The target was a HicA-family addiction module toxin from the Parcubacteria group.

Target sequence: MSIVPLLRSAQLIKALLGAGFRIIKQSGSHVRLRHVLDSTRQTTVPIHNFPIPRWLLHAILKQTKISLKELLKLLGKK

Starting antibody Fv, numbered sequentially along each chain: VH: QVQLQESGAEVMKPGASVKISCKATGYITKNAVDEWVKQRPGHGLEWIGEIRHSNGEAYYNEKFKGKATFTADTSSNTAYMQLSSLTSEDSAVYYCARPAKGRVYWGQGTTLTVSS VL: DIELTQSPATLSVTPGDSVSLSCRASQSIYSLLHWYQQKSHESPRLLIKYATTRLSGIPSRFSGSGSGTDFTLSINSVETEDFGMYFCQQALRIPGTFGGGTKLEIK

Predicted starting complex, target first:
Amino acid sequence: MSIVPLLRSAQLIKALLGAGFRIIKQSGSHVRLRHVLDSTRQTTVPIHNFPIPRWLLHAILKQTKISLKELLKLLGKK
Amino acid sequence: QVQLQESGAEVMKPGASVKISCKATGYITKNAVDEWVKQRPGHGLEWIGEIRHSNGEAYYNEKFKGKATFTADTSSNTAYMQLSSLTSEDSAVYYCARPAKGRVYWGQGTTLTVSS
Amino acid sequence: DIELTQSPATLSVTPGDSVSLSCRASQSIYSLLHWYQQKSHESPRLLIKYATTRLSGIPSRFSGSGSGTDFTLSINSVETEDFGMYFCQQALRIPGTFGGGTKLEIK
Repeated sequence: MSIVPLLRSAQLIKALLGAGFRIIKQSGSHVRLRHVLDSTRQTTVPIHNFPIPRWLLHAILKQTKISLKELLKLLGKK
Repeated sequence: QVQLQESGAEVMKPGASVKISCKATGYITKNAVDEWVKQRPGHGLEWIGEIRHSNGEAYYNEKFKGKATFTADTSSNTAYMQLSSLTSEDSAVYYCARPAKGRVYWGQGTTLTVSS
Repeated sequence: DIELTQSPATLSVTPGDSVSLSCRASQSIYSLLHWYQQKSHESPRLLIKYATTRLSGIPSRFSGSGSGTDFTLSINSVETEDFGMYFCQQALRIPGTFGGGTKLEIK
């Protein structure tokens, strides 16, 4: 069974960069990302000092079309 | 499969405005993003910005804010770029591009000539 | 903005030669770099994505390497169809900056 640990915004953003997402806009509270080769894949990641809620992580994975398996692989690749 | 068709070449006077179109065929999605790129001889390629068709959300290179304005017509799958207050510096080939399916599809380019 | 510096500006070679084109970023862009080819009177064509991944349909004589700030496009045994302009583009953040280009021309 794969269990996703609680992620901080920086970890998720780094995983999204590793998955081919580009930063379109960055503010003090949010980072907006779009996949560089598939414009239908996009999301917004809030920036704060506490872990991303699991419901928000699942929403982001749906918006980016990243499976849980793919996410765990990206997290293991540093 | 995806094809982007841009509007034809334009010759304009300084101070005028022009609107360049980019119509997509083949792979059609309302959630698509089209990017715009400027190419002048001696200046290479410059990224102007992008627009999302579904909601009209646009992001601009700061260098082009106030110069370029993007709109999109989702019913015709056509993106538009308006260039205002034209100067000779705006003479260039303008491309639209659509990232999709692991690659980038490019329009054929629109040549704009601004002459006094 | 992230600046990309390409060198050399021009490479004059004979078909069959092997060449390397350099792209240097002003700050780390990890591996988020694309290589484009543009032939005379044509739109740009994406050759290599993410510094090293060749797109399907691109000949195996093209390869990309590097990460961080220093990137290389290599063409092993240049063919006559390869002459034209080559641009790198960073894919880390907007504006998606391009390098100034390298012209590959016949000697």

None of these binders was made or assayed, and all structures and binding effects are computational predictions.

In round 1, VH Thr29Ser + VH Ala58Thr + VL His34Phe strengthened the predicted interaction relative to the starting design. VL His34 in CDR-L1 had only grazed target Val36 and Leu37, whereas Phe packed against both, plausibly because a nonpolar ring suited these aliphatic side chains. VH position 29 stayed marginal, VH position 58 made no steady contact, and VL Tyr50 lost a hydrogen bond to the target Gly20 backbone. Although no single edit could be credited, all three were carried forward in the template, the best design so far.

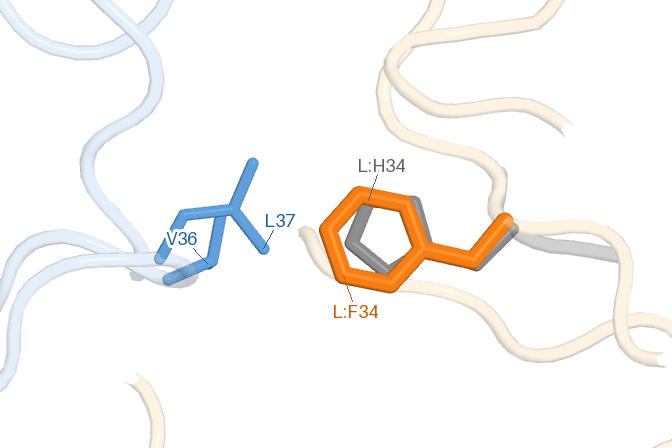
VL His34Phe beside target Val36 and Leu37, with the old side chain in gray, the new one in orange and target residues in blue. Dashes in these pictures mark polar contacts in a single prediction; a bond that most other predictions lack is treated as absent in the text.

In round 2, introducing VH Tyr59Leu + VL Ile94Gln gave looser predicted binding than the template. VH Tyr59 in CDR-H2 had packed on target Ile24 and Lys25 and hydrogen-bonded to Arg32; Leu kept little of this. VL Ile94 in CDR-L3 had packed on target Ile24 and formed a backbone hydrogen bond with Ile23, while the polar Gln made only slight contacts. Reduced packing around target Ile24 was a likely cause.

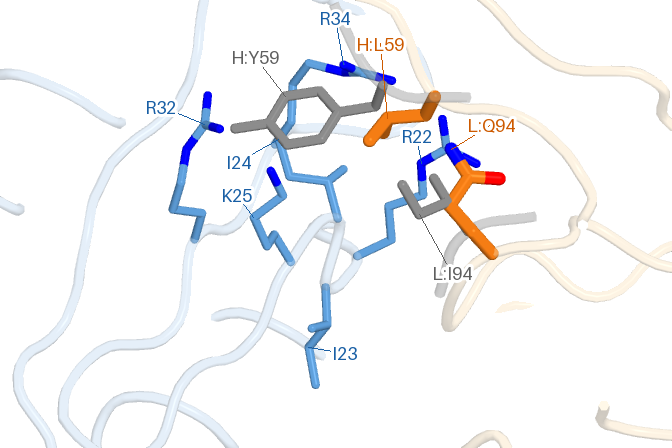
VH Tyr59Leu and VL Ile94Gln with target Arg22, Ile23, Ile24, Lys25 and Arg32.

With VH Glu50Leu + VH Tyr59Phe in round 3, predicted binding came out far weaker than for the template. The edits removed the carboxylate that paired with target Arg34 and the hydroxyl available to target Arg32. The variant could not be placed reliably on the target, so its contacts were unknown, and the loss of these polar partners was only a possible explanation.

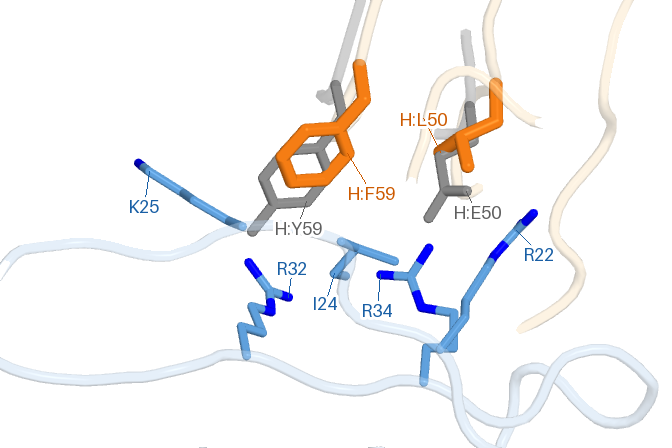
VH Glu50Leu and VH Tyr59Phe with target Ile24, Lys25, Arg32 and Arg34.

With VH Ser29Gly + VL Leu32Ile in round 4, predicted binding held steady. VH position 29 lost its faint contact with target Thr40. VL Leu32 had packed on target Leu17, whereas Ile brushed Leu17, Phe21 and Val36. Gains elsewhere, including a salt bridge from VH Glu50 to target Arg22, may have offset the looser packing. The template was retained.

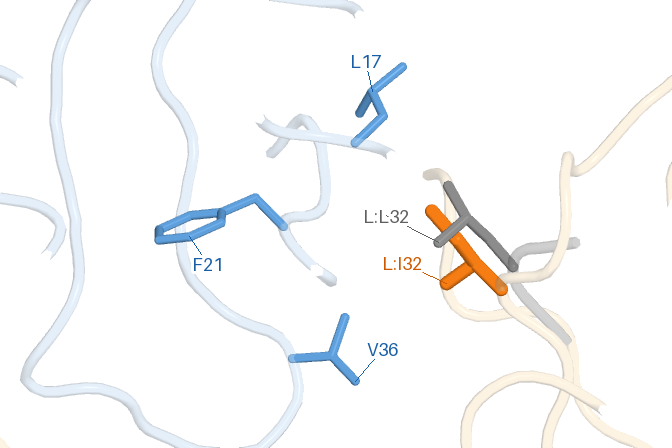
VL Leu32Ile with target Leu17, Phe21 and Val36.

Against the target, the VH Asn31His form of round 5 was predicted to perform on a par with the template. Both residues at this CDR-H1 position packed on target Thr40, but a hydrogen bond to the Thr40 backbone gave way to one from the His backbone to target Ser39. VH Val33 and VH Pro99 lost their hydrogen bonds to Ser39, suggesting that this loop could be held in several comparable ways. The edit was not kept.

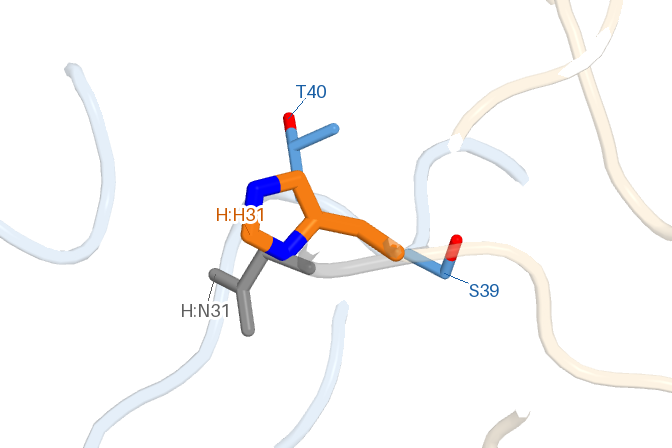
VH Asn31His with target Ser39 and Thr40.

The round 6 variant, VH Arg52Ser + VH Glu57Lys, was predicted to bind less strongly than the template. Despite lying near target Arg32 and Arg34, VH Arg52 had hydrogen-bonded to the target Ser39 backbone and packed on Gln42; the short Ser made no steady contact. The charge reversal at VH position 57 replaced a salt bridge to target Arg32 with a like charge near Lys25, and VH Tyr59 also lost its bond to Arg32. Any relief of repulsion at position 52 was apparently outweighed.

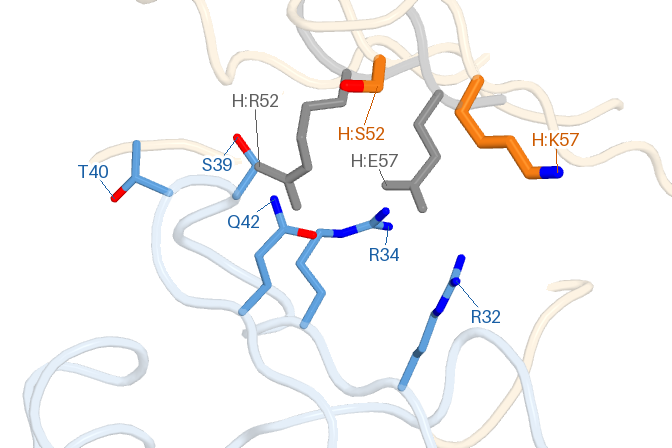
VH Arg52Ser and VH Glu57Lys with target Arg32, Arg34, Ser39 and Gln42.

Relative to the template, VH Pro99Arg + VL Ala91Gln + VL Ile94Arg weakened the predicted interaction in round 7. In CDR-H3, Arg99 still packed on target Leu37 but exchanged the proline's contacts with Ser39 for a hydrogen bond to the Val36 backbone. VL Gln91 bonded to target Arg22 and packed on Val36, both barely reached by Ala. VL Arg94 packed on target Ile24 and bonded to its backbone, but lost the Ile23 bond and approached Arg34. VH Glu35 lost its salt bridges to target Arg22 and Arg34. Extra positive charge on this basic surface may have cost more than the new bonds provided.

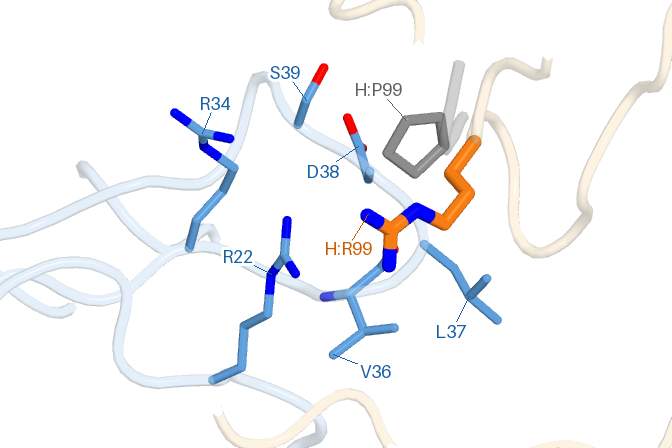
VH Pro99Arg with target Val36, Leu37 and Ser39.

In round 8, introducing VL Ile94Leu alone gave much tighter predicted binding, and the variant became the template. Leu preserved the backbone hydrogen bond with target Ile23 and the packing on Ile24, and also packed on Arg22. Moving the side-chain branch outward by one carbon probably improved the fit against this strand. Nearby, VL Tyr30 gained packing on target Leu17 and VL Arg93 a hydrogen bond to target Gln26. Both VH Glu35 salt bridges disappeared, so neither seemed essential.

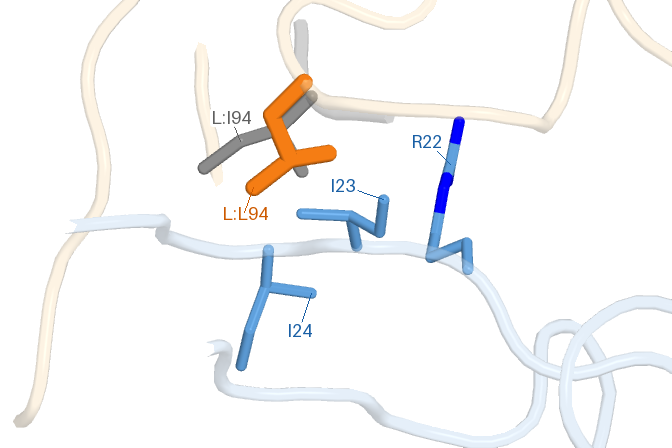
VL Ile94Leu with target Arg22, Ile23 and Ile24.

With VH Val33Ala + VH Val104Pro in round 9, predicted binding came out far weaker than for the template. VH Val33 had packed on target Arg34 and Ser39, while Ala offered only a backbone hydrogen bond to Ser39. VH position 104 remained at the fringe of target Leu37, although proline could have altered the CDR-H3 conformation. VL Leu94 also lost its backbone bond with target Ile23. Either edit could have been responsible.

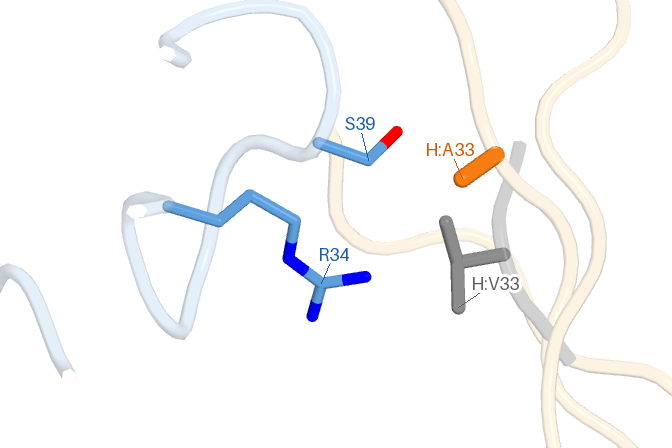
VH Val33Ala with target Arg34 and Ser39.

With VH Ala32Val + VH Tyr59Ala + VH Lys101Thr in round 10, predicted binding weakened sharply. VH Ala59 retained none of the tyrosine's contacts with target Ile24, Lys25 and Arg32, and VL Leu94 again lost its bond with target Ile23. VH position 32 stayed peripheral, while VH Thr101 and its two neighbors gained backbone hydrogen bonds with target Leu37. These apparently could not make up for the missing aromatic ring.

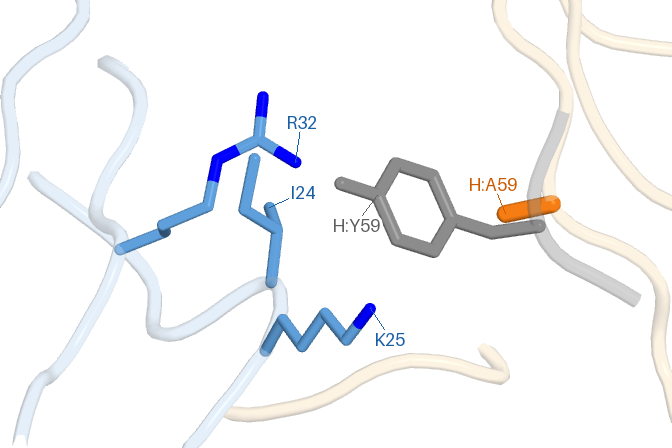
VH Tyr59Ala with target Ile24, Lys25 and Arg32.

Against the target, the VL Phe34Ile + VL Leu94Gly form of round 11 was predicted to perform worse than the template. VL Ile34 only skimmed target Val36, where Phe had covered Val36 and Leu37. VL Gly94 kept the backbone bond with target Ile23 but had no side chain to pack on Arg22 and Ile24. The VH Glu35 salt bridges returned without rescuing the variant, which suggested that the nonpolar packing mattered more.

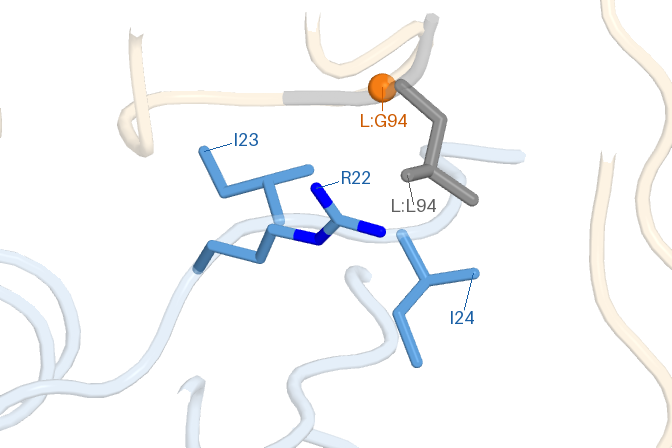
VL Leu94Gly with target Arg22, Ile23 and Ile24.

The round 12 variant, VH Arg52Asn + VH Tyr59Ile + VL Arg93Val, was predicted to bind less strongly than the template. VH Asn52 lacked the arginine's hydrogen bonds to target Ser39 and Gln42, and VH Ile59 barely reached target Ile24. VL Val93 gave up packing on target Ile23 and the bond to Gln26, and the adjacent VL Leu94 lost its backbone bond. All three shorter side chains seemed to fall short of their partners.

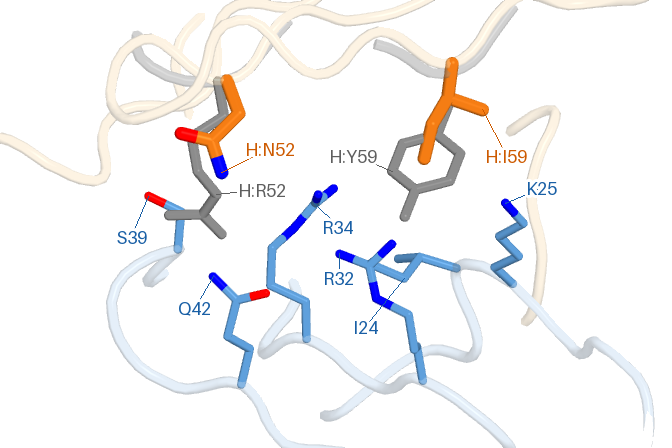
VH Arg52Asn and VH Tyr59Ile with target Ile24, Lys25, Arg32, Ser39 and Gln42.

Relative to the template, VL Ala91Val + VL Leu92Lys strengthened the predicted interaction in round 13, and both edits were carried forward. VL Val91 kept the backbone hydrogen bond to target Arg22 and the packing on Val36, and added packing on Arg22. VL Lys92, like Leu, packed on target Leu17, presumably through its methylene groups, and preserved the backbone bond with Ile23. VH Glu35 regained its salt bridge to target Arg22, while VL Leu32 and VL Tyr50 gained contacts with target Gly20. Better filling at position 91 was a plausible cause, but the edits were not separated.

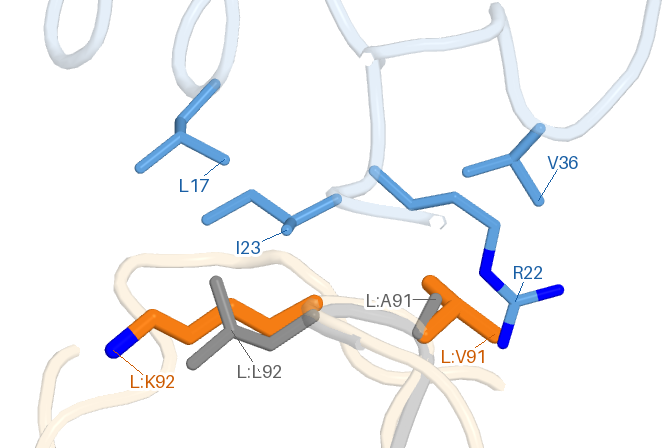
VL Ala91Val and VL Leu92Lys with target Leu17, Arg22, Ile23 and Val36.

In round 14, introducing VH Glu50Gln + VH Glu57Lys gave looser predicted binding than the template. VH Gln50 reduced the salt bridge with target Arg34 to a hydrogen bond. VH Lys57 lost the salt bridge with target Arg32 and placed a positive charge near both Lys25 and Arg32. As in round 6, the result was consistent with this basic patch favoring acidic partners.

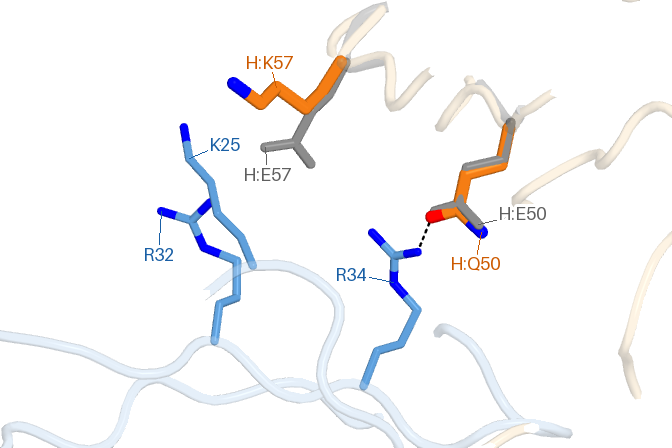
VH Glu50Gln and VH Glu57Lys with target Lys25, Arg32 and Arg34.

With VH Ala100Leu + VL Phe34Ser + VL Gly96Ser in round 15, predicted binding came out far weaker than for the template. The small, polar VL Ser34 lost all steady contact with target Val36 and Leu37, the likeliest cause. VH Leu100 gained a backbone bond with target Leu37, and VL position 96 remained marginal to target Arg22. VH Tyr59 also lost its hydrogen bond to target Arg32.

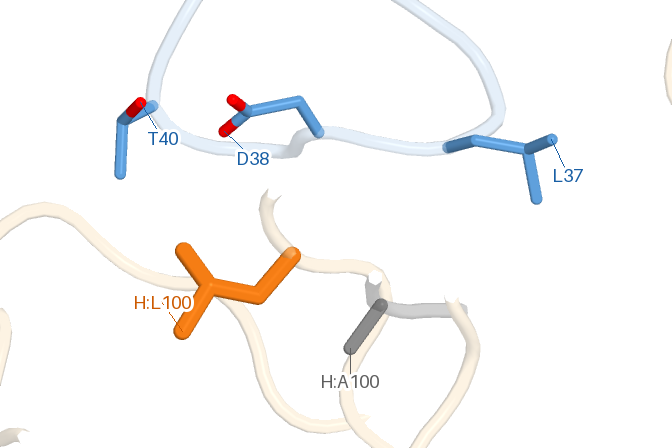
VH Ala100Leu with target Leu37, Asp38 and Thr40.

The best design overall was that of round 13, carrying VH Thr29Ser + VH Ala58Thr + VL His34Phe + VL Ala91Val + VL Leu92Lys + VL Ile94Leu. Its interface was modelled with confidence, and it was predicted to bind far better than the starting design.

Final sequence: VH: QVQLQESGAEVMKPGASVKISCKATGYISKNAVDEWVKQRPGHGLEWIGEIRHSNGETYYNEKFKGKATFTADTSSNTAYMQLSSLTSEDSAVYYCARPAKGRVYWGQGTTLTVSS VL: DIELTQSPATLSVTPGDSVSLSCRASQSIYSLLFWYQQKSHESPRLLIKYATTRLSGIPSRFSGSGSGTDFTLSINSVETEDFGMYFCQQVKRLPGTFGGGTKLEIK

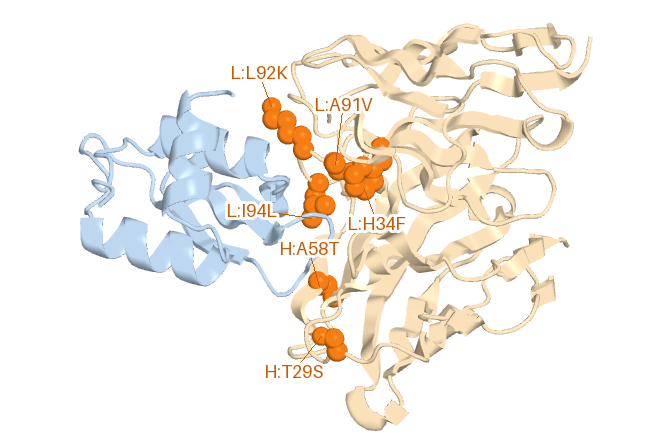
The final complex, with the target in pale blue, the binder in pale orange and side chains differing from the start as orange spheres.

Overall, the predictions favored close nonpolar packing from VL. The clearest preference, and the only gain traced to a single edit, was for VL Leu94 against target Arg22 and Ile24, with the VL 92 and 94 backbones bonded to target Ile23. The favored design also placed aromatic VL Phe34 and VL Tyr50 on target Val36 and Leu37, a compact VL Val91 against target Arg22 and Val36, and VL Tyr30, Leu32 and Lys92 on target Leu17.

From VH, the predictions favored acidic Glu50 and Glu57 opposite target Arg34 and Arg32, and Tyr59 to combine packing on target Ile24 and Lys25 with a hydrogen bond to Arg32. They also favored keeping VH Val33 on target Arg34 and Ser39, the long polar VH Arg52 reaching target Ser39 and Gln42, and VH Pro99 on target Leu37. VH positions 29 and 31 appeared tolerant. Although these changes were seen only in combination, the predictions argued against removing the acids at VH 50 and 57, adding positive charge beside target Arg32 and Arg34, replacing VH Tyr59, shrinking VL Phe34, or putting a polar residue or Gly at VL 94. Additional backbone hydrogen bonds to target Leu37 or Ser39 did not compensate for lost side-chain packing.